The target is the putative transcriptional regulatory protein pdtaR from Clostridia, possibly just one domain of it.

Target sequence: MNQIMIIAGKETEKENLVGLLDCYSDSQILYASNSKQAKEIIASASPALIIINAPLPSESAQDLAIFMTQRTDAAVVVLLPESYRNIKEYSGEDYGILTLYKPFKRSEFDRTVKFAMAFESRIAKIQEKNKKLQKQLSEVRTVHRAKCLLIQHLQMTESQAHRYIEKHAMDCRKSKLEVANSILQTYHET

Starting minibinder sequence: NLLKEMKALLAEFQFLIKQLEEALKGLDPDSEDGKMISSMLKRLRRKLKKQEEQFEQYSEELQEEQQQTLQRLKRRRKRKSGNGGDEFDA

Computed backbone of the complex, before any changes:
Amino acid sequence: MNQIMIIAGKETEKENLVGLLDCYSDSQILYASNSKQAKEIIASASPALIIINAPLPSESAQDLAIFMTQRTDAAVVVLLPESYRNIKEYSGEDYGILTLYKPFKRSEFDRTVKFAMAFESRIAKIQEKNKKLQKQLSEVRTVHRAKCLLIQHLQMTESQAHRYIEKHAMDCRKSKLEVANSILQTYHET
Amino acid sequence: NLLKEMKALLAEFQFLIKQLEEALKGLDPDSEDGKMISSMLKRLRRKLKKQEEQFEQYSEELQEEQQQTLQRLKRRRKRKSGNGGDEFDA
């Protein structure tokens, strides 16, 4: 189930945007009224799409959008007042931000959101594979470091250290990673 | 083997970028569709660069760990050979 975060300063603006997202009824809507709330939400949630309704009270919507492109994997759409159209700093293209200028037709909003979501599944799959692979590489490195400590401190060969970790994991019904971490803690390496 | 899998992920990002580049060739870059594709290309290129940097960092850290292990083994060998040298006949 995809999560969509709406960032808007007023509840009425949030309700209007929720109404525009009626074709995404299977998606969970997350709401923030300011940048602090938005940053708290992304600490524990991973929205596929973030929609920022500019202007935000006493805050730069553009700075928040840039922050979100750098700290999340979400597609970011900013709804900007028409007066910002000719201000180059607010275009967002250099940061991969999608921009829609107010007032806009329902069809323009729908097309922008559909485009933002079209690649989300493919990008998310690649990044899920990347996270899994990063975890596997980290585990391999941890086991390798533990083997090196066994070679150094217990005068083992690499083969002996390998078998020691396997046997200890089996005997204690723990993963090789758990055994490796215990070895690292014993010899004060982290 | 796992380093090869990381390179394969880089190729997946490169493939997505190639697809968007091909789509852009058929569009006016100043059109709304052209602007949207251009924005997504910049997003993906940034992600590819980040992934490339993570790969390089991991490769460097692995090389450093191998050098530290080699130095520890050299210190152990040097300690053992020191005792044998006292009995060498001139």
């Amino acid at each position: 189930m995809n999560q969509i975060m709406i960032i808007a300063g007023k509840e009425t603006e949030k309700e209007n945007l929720v109404g525009l997202l009626d074709c995404y009824s299977d998606s969970q809507i997350l709401y923030a009224s300011n940048s602090k709330q938005a940053k708290e939400i992304i600490a524990s949630a991973s929205p596929a799409l973030i929609i920022i309704n500019a202007p935000l009270p006493s805050e730069s919507a553009q700075d928040l959008a840039i922050f979100m492109t750098q700290r999340t994997d979400a597609a970011v759409v900013v709804l900007l007042p028409e007066s910002y159209r000719n201000i180059k700093e607010y275009s967002g293209e250099d940061y991969g931000i999608l921009t829609l200028y107010k007032p806009f037709k329902r069809s323009e909003f729908d097309r922008t959101v559909k485009f933002a979501m079209a690649f989300e599944s493919r990008i998310a799959k690649i990044q899920e594979k990347n996270k899994k692979l990063q975890k596997q590489l980290s585990e391999v490195r941890t086991v390798h470091r533990a083997k090196c400590l066994l070679i150094q401190h217990l005068q083992m060969t690499e083969s002996q250290a390998h078998r020691y970790i396997e046997k200890h994991a089996m005997d204690c019904r723990k993963s090789k990673l758990e055994v490796a971490n215990s070895i690292l803690q014993t010899y004060h390496e982290t | 083997n796992l380093l090869k899998e990381m390179k394969a992920l880089l190729a997946e990002f490169q493939f997505l970028i190639k697809q968007l580049e091909e789509a852009l060739k058929g569009l006016d870059p100043d059109s709304e569709d052209g602007k949207m594709i251009s924005s997504m290309l910049k997003r993906l290129r940034r992600k590819l660069k980040k992934q490339e940097e993570q790969f390089e960092q991991y490769s460097e850290e692995l090389q450093e760990e191998q050098q530290q292990t080699l130095q520890r083994l050299k210190r152990r060998r040097k300690r053992k050979s020191g005792n044998g040298g006292d009995e060498f006949d001139a």

All structures and binding effects described here are computed, and none has been measured.

## Mutant 1

In the starting design, our baseline, Q19 on the first helix hydrogen-bonds to target R122, and R43 on the second to the backbone of target D73. Would you expect Q19->E/R43->K to loosen the binder's hold?

Prediction: No, it tightens it, and this becomes the baseline. E19 forms a salt bridge with R122, and K43 bonds to the backbone of both D73 and A74, although binder Q54 loses its bond to target Q134. Charge pairing plausibly helps, but either change could be responsible.

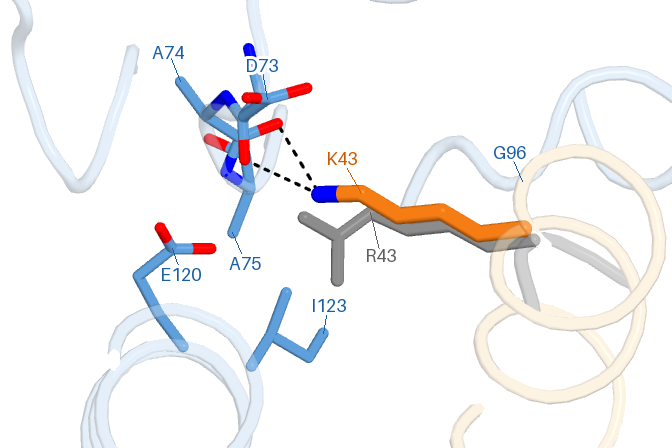
R43->K near target D73, A74 and E120, with the old side chain gray, the new one orange and target residues blue. These views use one predicted model apiece and draw its polar contacts as dashes; some don't hold up in repeat predictions, and the text doesn't count them.

## Mutant 2

Binder L16, on the first helix, rests against target R122. Does L16->M strengthen or weaken binding?

Prediction: It strengthens it, and M16 joins the baseline. Methionine keeps the R122 contact and also reaches target F119. Its longer, flexible chain probably fits this nonpolar patch better.

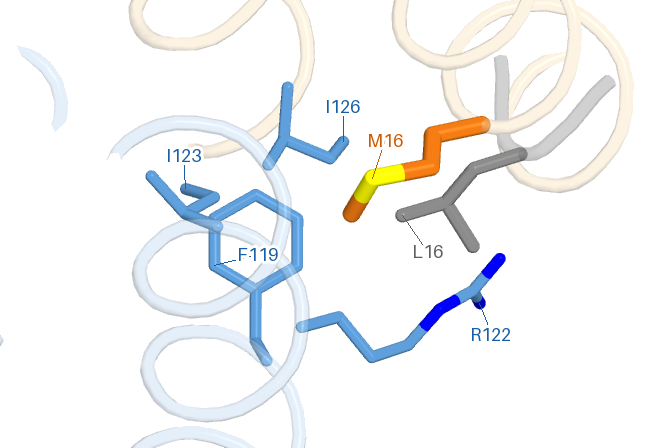
L16->M beside target F119, R122, I123 and I126.

## Mutant 3

Binder S39, on the second helix, touches target G96 and hydrogen-bonds to the backbone of I97, both in a loop. Does S39->A leave the target bound more firmly?

Prediction: No, about as firmly, so the baseline stands. Alanine still meets G96 but cannot make the side-chain bond, which apparently contributes little.

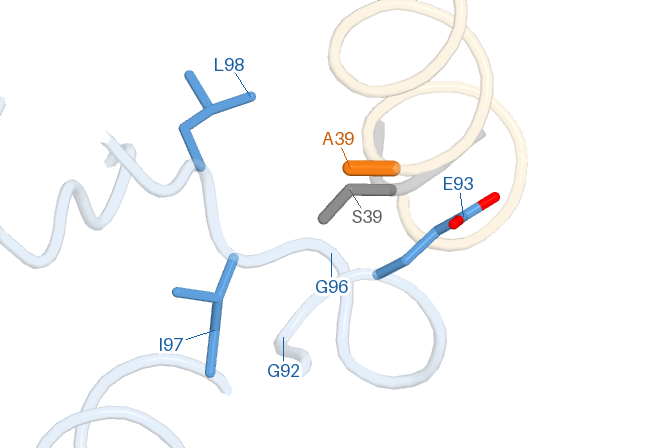
S39->A beside target G96, I97 and L98.

## Mutant 4

Binder Y58, on the second helix, lies against target L137. Would Y58->K tighten or loosen the grip?

Prediction: Neither, likely, and the baseline stays. Lysine gives up L137 and puts a positive charge near target R141. That sounds unfavorable, and the contacts do not explain why it is tolerated.

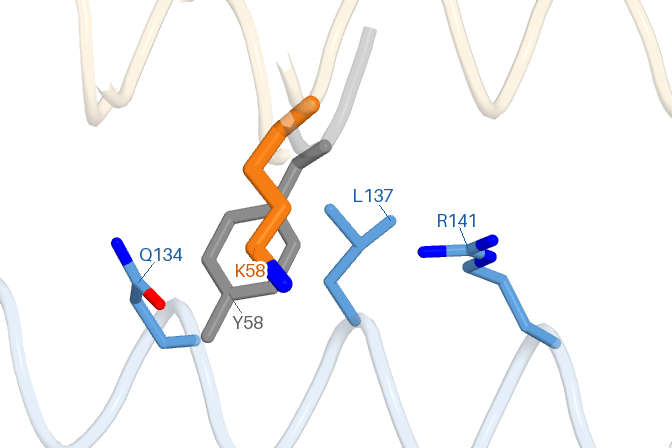
Y58->K near target Q134, L137 and R141.

## Mutant 5

Binder L2 sits against target Q136, L137 and V140, binder E32 pairs with target R85, and binder S39 meets the target's G96 and I97. How would you rate L2->N/E32->W/S39->H?

Prediction: Very harmful, most likely, so the baseline stays. No reliable bound arrangement emerges, leaving no new contacts to read. Lost nonpolar contact, a lost salt bridge or crowding at the loop could each contribute.

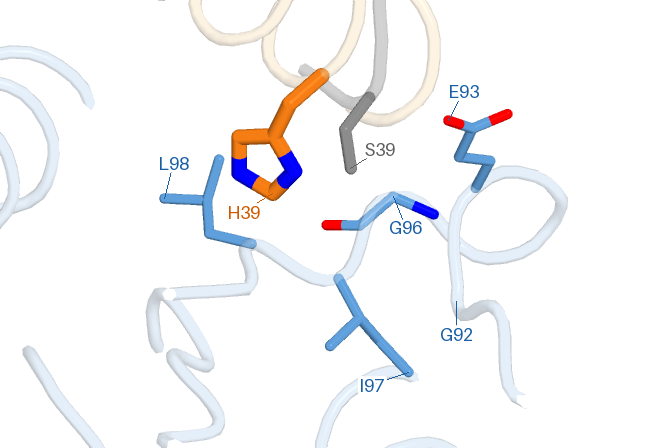
S39->H with target E93, G96 and I97.

## Mutant 6

Binder F13 touches target I126, while binder M16 covers target F119 and R122. Is F13->I/M16->D a gain, a loss or neutral for binding?

Prediction: A loss, and neither change is kept. I13 still touches I126, but D16 leaves F119. Target R122 now pairs with binder D16 and E12 instead of E19. New salt bridges may be poor compensation for nonpolar contact, though the smaller residue at 13 could also matter.

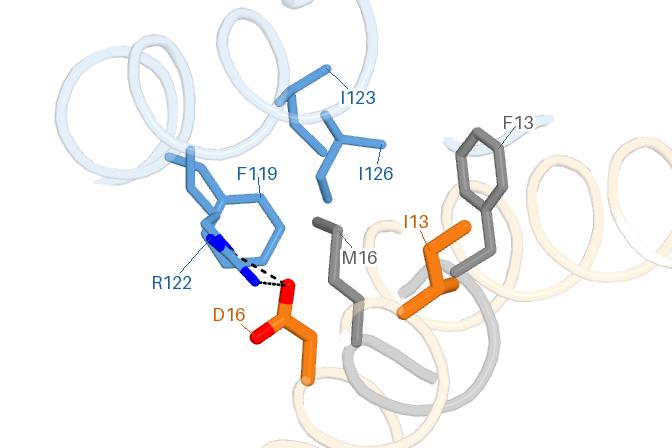
F13->I/M16->D beside target F119, R122 and I126.

## Mutant 7

Binder R46 hydrogen-bonds to the backbone of target Y95, and binder Y58 contacts target L137. Would you expect R46->L/Y58->I to loosen the hold?

Prediction: No, the hold is essentially unchanged, and so is the baseline. L46 finds no lasting partner, I58 keeps L137, and binder L62 picks up target R141. The backbone bond and the aromatic ring both seem dispensable, unless the effects cancel.

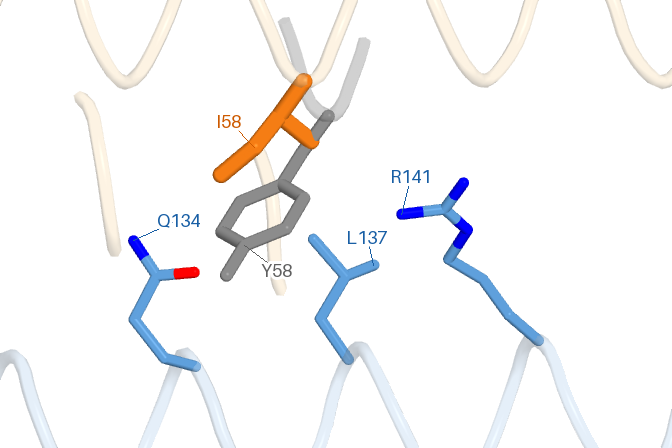
Y58->I near target Q134, L137 and R141.

## Mutant 8

Binder E5, early in the first helix, leans on target L133. Does E5->D strengthen or weaken binding?

Prediction: Neither; binding stays about the same, and E5 remains. Aspartate keeps both the charge and the L133 contact, so the extra length of glutamate seems unnecessary.

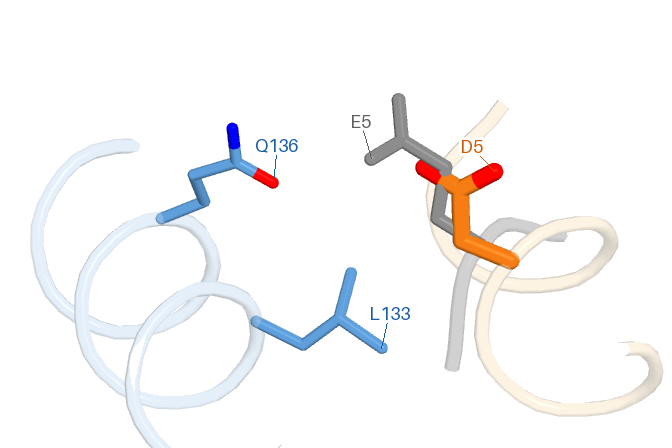
E5->D beside target L133 and Q136.

## Mutant 9

Binder L2 contacts target Q136, L137 and V140, and binder E61 lies along target R141 in a salt bridge. Is the target bound more firmly with L2->R/E61->K?

Prediction: No, far less firmly, and the baseline stands. R2 retains only L137, while K61 touches R141 without the salt bridge. Charge on a largely nonpolar patch and repulsion from R141 are both plausible causes, and this mutant cannot separate them.

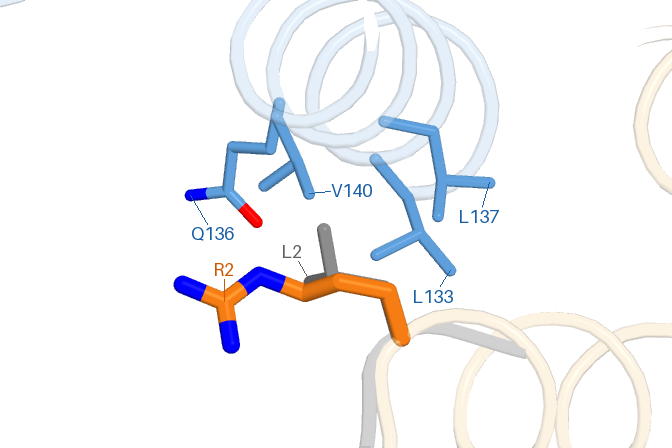
L2->R beside target L133, Q136, L137 and V140.

## Mutant 10

Binder E12, on the first helix, touches target I126 and forms a salt bridge with target K129. Would E12->L tighten or loosen the grip?

Prediction: Loosen it, so E12 stays. Leucine keeps the I126 contact but offers K129 no countercharge. Glutamate probably suits this spot because its carbon chain and its acidic tip each find a partner.

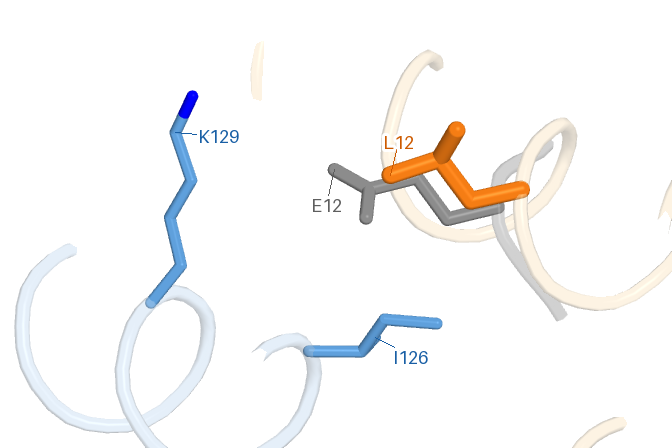
E12->L beside target I126 and K129.

## Mutant 11

Binder E19 and E61 form salt bridges with target R122 and R141, respectively. How would you rate E19->R/E61->A?

Prediction: Harmful, most likely, and the baseline is retained. R19 has no stable contact, and A61 only grazes R141. Both target arginines lose an acidic partner, a likely explanation, although we cannot say which matters more.

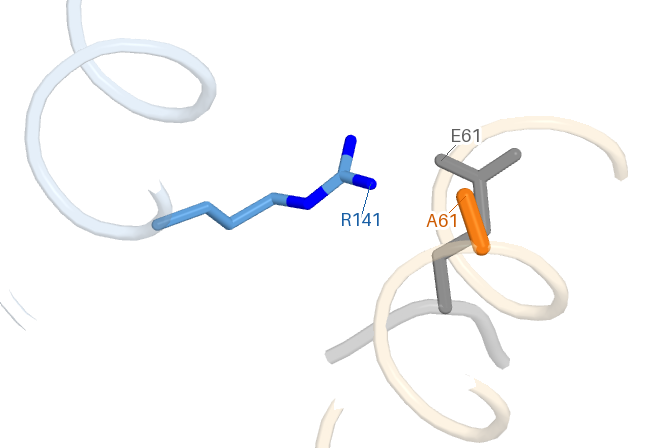
E61->A opposite target R141.

## Mutant 12

Binder E5 touches target L133, binder L9 lies against target K129, N130 and L133, and binder M36 against target L98, T112 and F115. Is E5->L/L9->M/M36->W a gain, a loss or neutral?

Prediction: A large loss, so nothing carries forward. The complex cannot be modelled with any certainty. Tryptophan may be too bulky for the space around F115, but that is a guess when three positions change together.

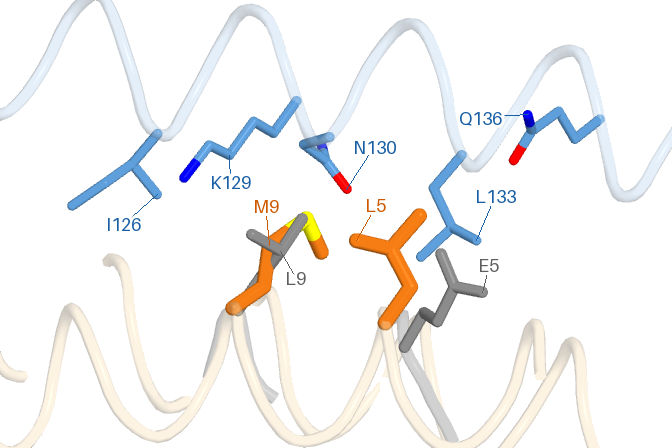
E5->L/L9->M near target I126, K129, N130 and L133.

## Mutant 13

Binder L2, at the start of the first helix, meets target Q136, L137 and V140. Would you expect L2->I to loosen the hold?

Prediction: No, it tightens it, giving a new baseline. I2 trades V140 for L133. Binder L9, F13 and Q51 gain contact with target I126, I123 and N130, respectively, while the salt bridge from binder E12 to target K129 drops out. Isoleucine's different branching may seat the helix better, enough to outweigh that loss.

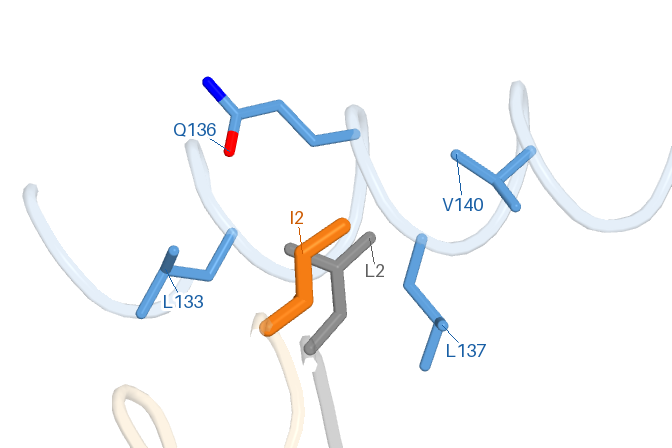
L2->I beside target L133, Q136, L137 and V140.

## Mutant 14

Binder I2 contacts target L133, Q136 and L137, binder Y58 contacts target Q134 and L137, and binder R76 only brushes target I151, Q155 and M156. Does I2->L/Y58->T/R76->Q strengthen or weaken binding?

Prediction: Neither, and the baseline stays. L2 loses L133, T58 hydrogen-bonds to Q134, and Q76 bonds to the backbone of I151. The changes on the second helix may offset the return to leucine.

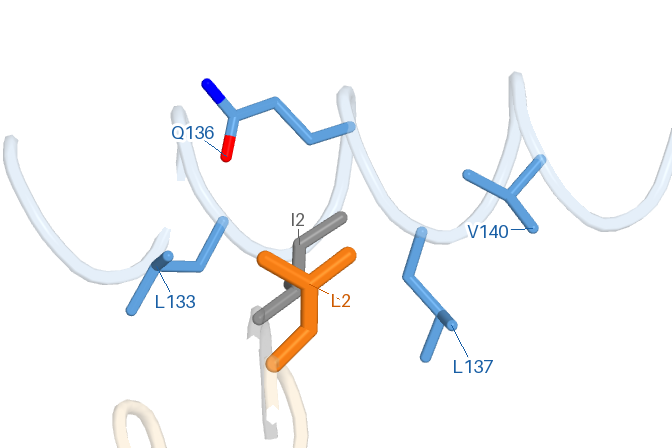
I2->L beside target L133, Q136, L137 and V140.

## Mutant 15

Binder L3 makes only glancing contact with target L137. Does L3->F leave the target bound more firmly?

Prediction: No, less firmly, so L3 remains. The ring finds no consistent contact. Binder F13 and Q51 lose their packing with target I123 and N130, though binder E12 regains its salt bridge. Any harm is probably indirect, perhaps a shift in how the helices sit.

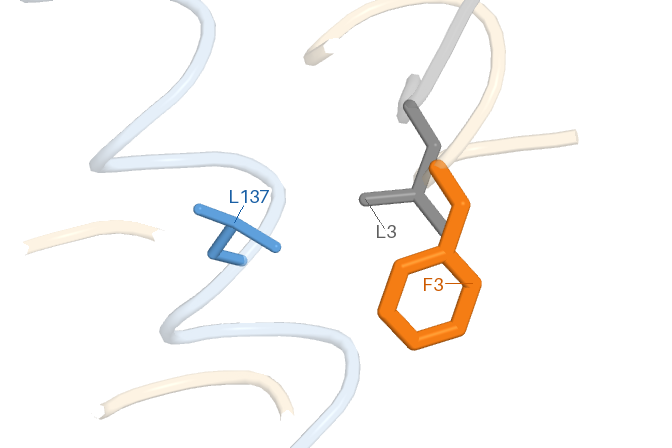
L3->F near target L137.

## Mutant 16

Binder R46 bonds to the backbone of target D94 and touches Y95, binder Y58 meets target Q134 and L137, and binder E65 forms a salt bridge with target R141. Would R46->K/Y58->T/E65->M tighten or loosen the grip?

Prediction: Tighten it, and all three changes are kept. K46 preserves the backbone bond, T58 touches L137, and M65 lies against R141 and target H144. Binder L62 gains L137, and binder Q68 bonds to H144. Nonpolar contact may replace the salt bridge while binder E61 still pairs with R141, but no single change can take the credit.

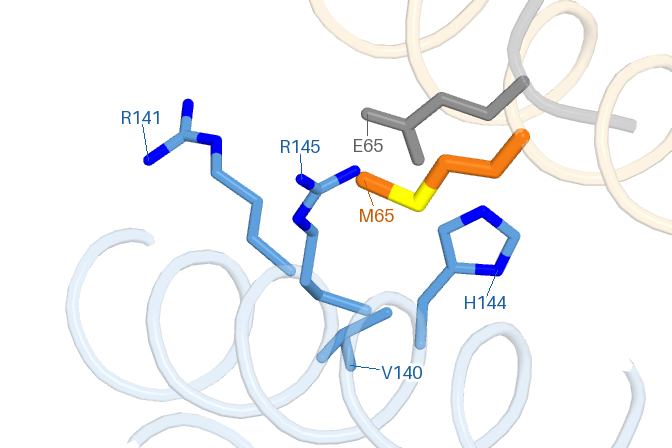
E65->M beside target V140, R141, H144 and R145.

## What the target wants

Mutant 16 is the best design overall, predicted to bind far better than the start through a confidently modelled interface. It carries L2->I/L16->M/Q19->E/R43->K/R46->K/Y58->T/E65->M.

Final sequence: NILKEMKALLAEFQFMIKELEEALKGLDPDSEDGKMISSMLKKLRKKLKKQEEQFEQTSEELQEMQQQTLQRLKRRRKRKSGNGGDEFDA

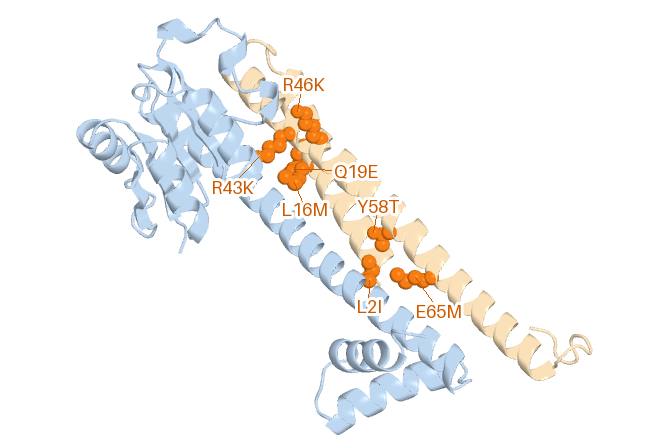
The final complex, with the target pale blue, the binder pale orange and side chains that differ from the start as orange spheres.

The predictions favor nonpolar side chains along the target's helical stretch from F115 to L137. The clearest evidence is for isoleucine at binder position 2, against L137, and methionine at 16, against F119 and R122. Binder L9, F13, L20, M36, I37, M40 and L44 complete this surface, though none was tested alone.

They also favor acids at binder positions 12, 19 and 61, facing target K129, R122 and R141, with only position 12 tested in isolation. Lysines at binder 43 and 46 and methionine at 65 are supported as parts of combinations. Binder position 58 accepts varied side chains, 39 accepts serine or alanine, and 5 accepts either acid.

The predictions argue against phenylalanine at binder position 3 and leucine at 12. Less certainly, they discourage polar or charged residues at 2 and 16, positive charge at 19 and 61, and bulky rings at 32, 36 and 39, all of which appeared only alongside other changes.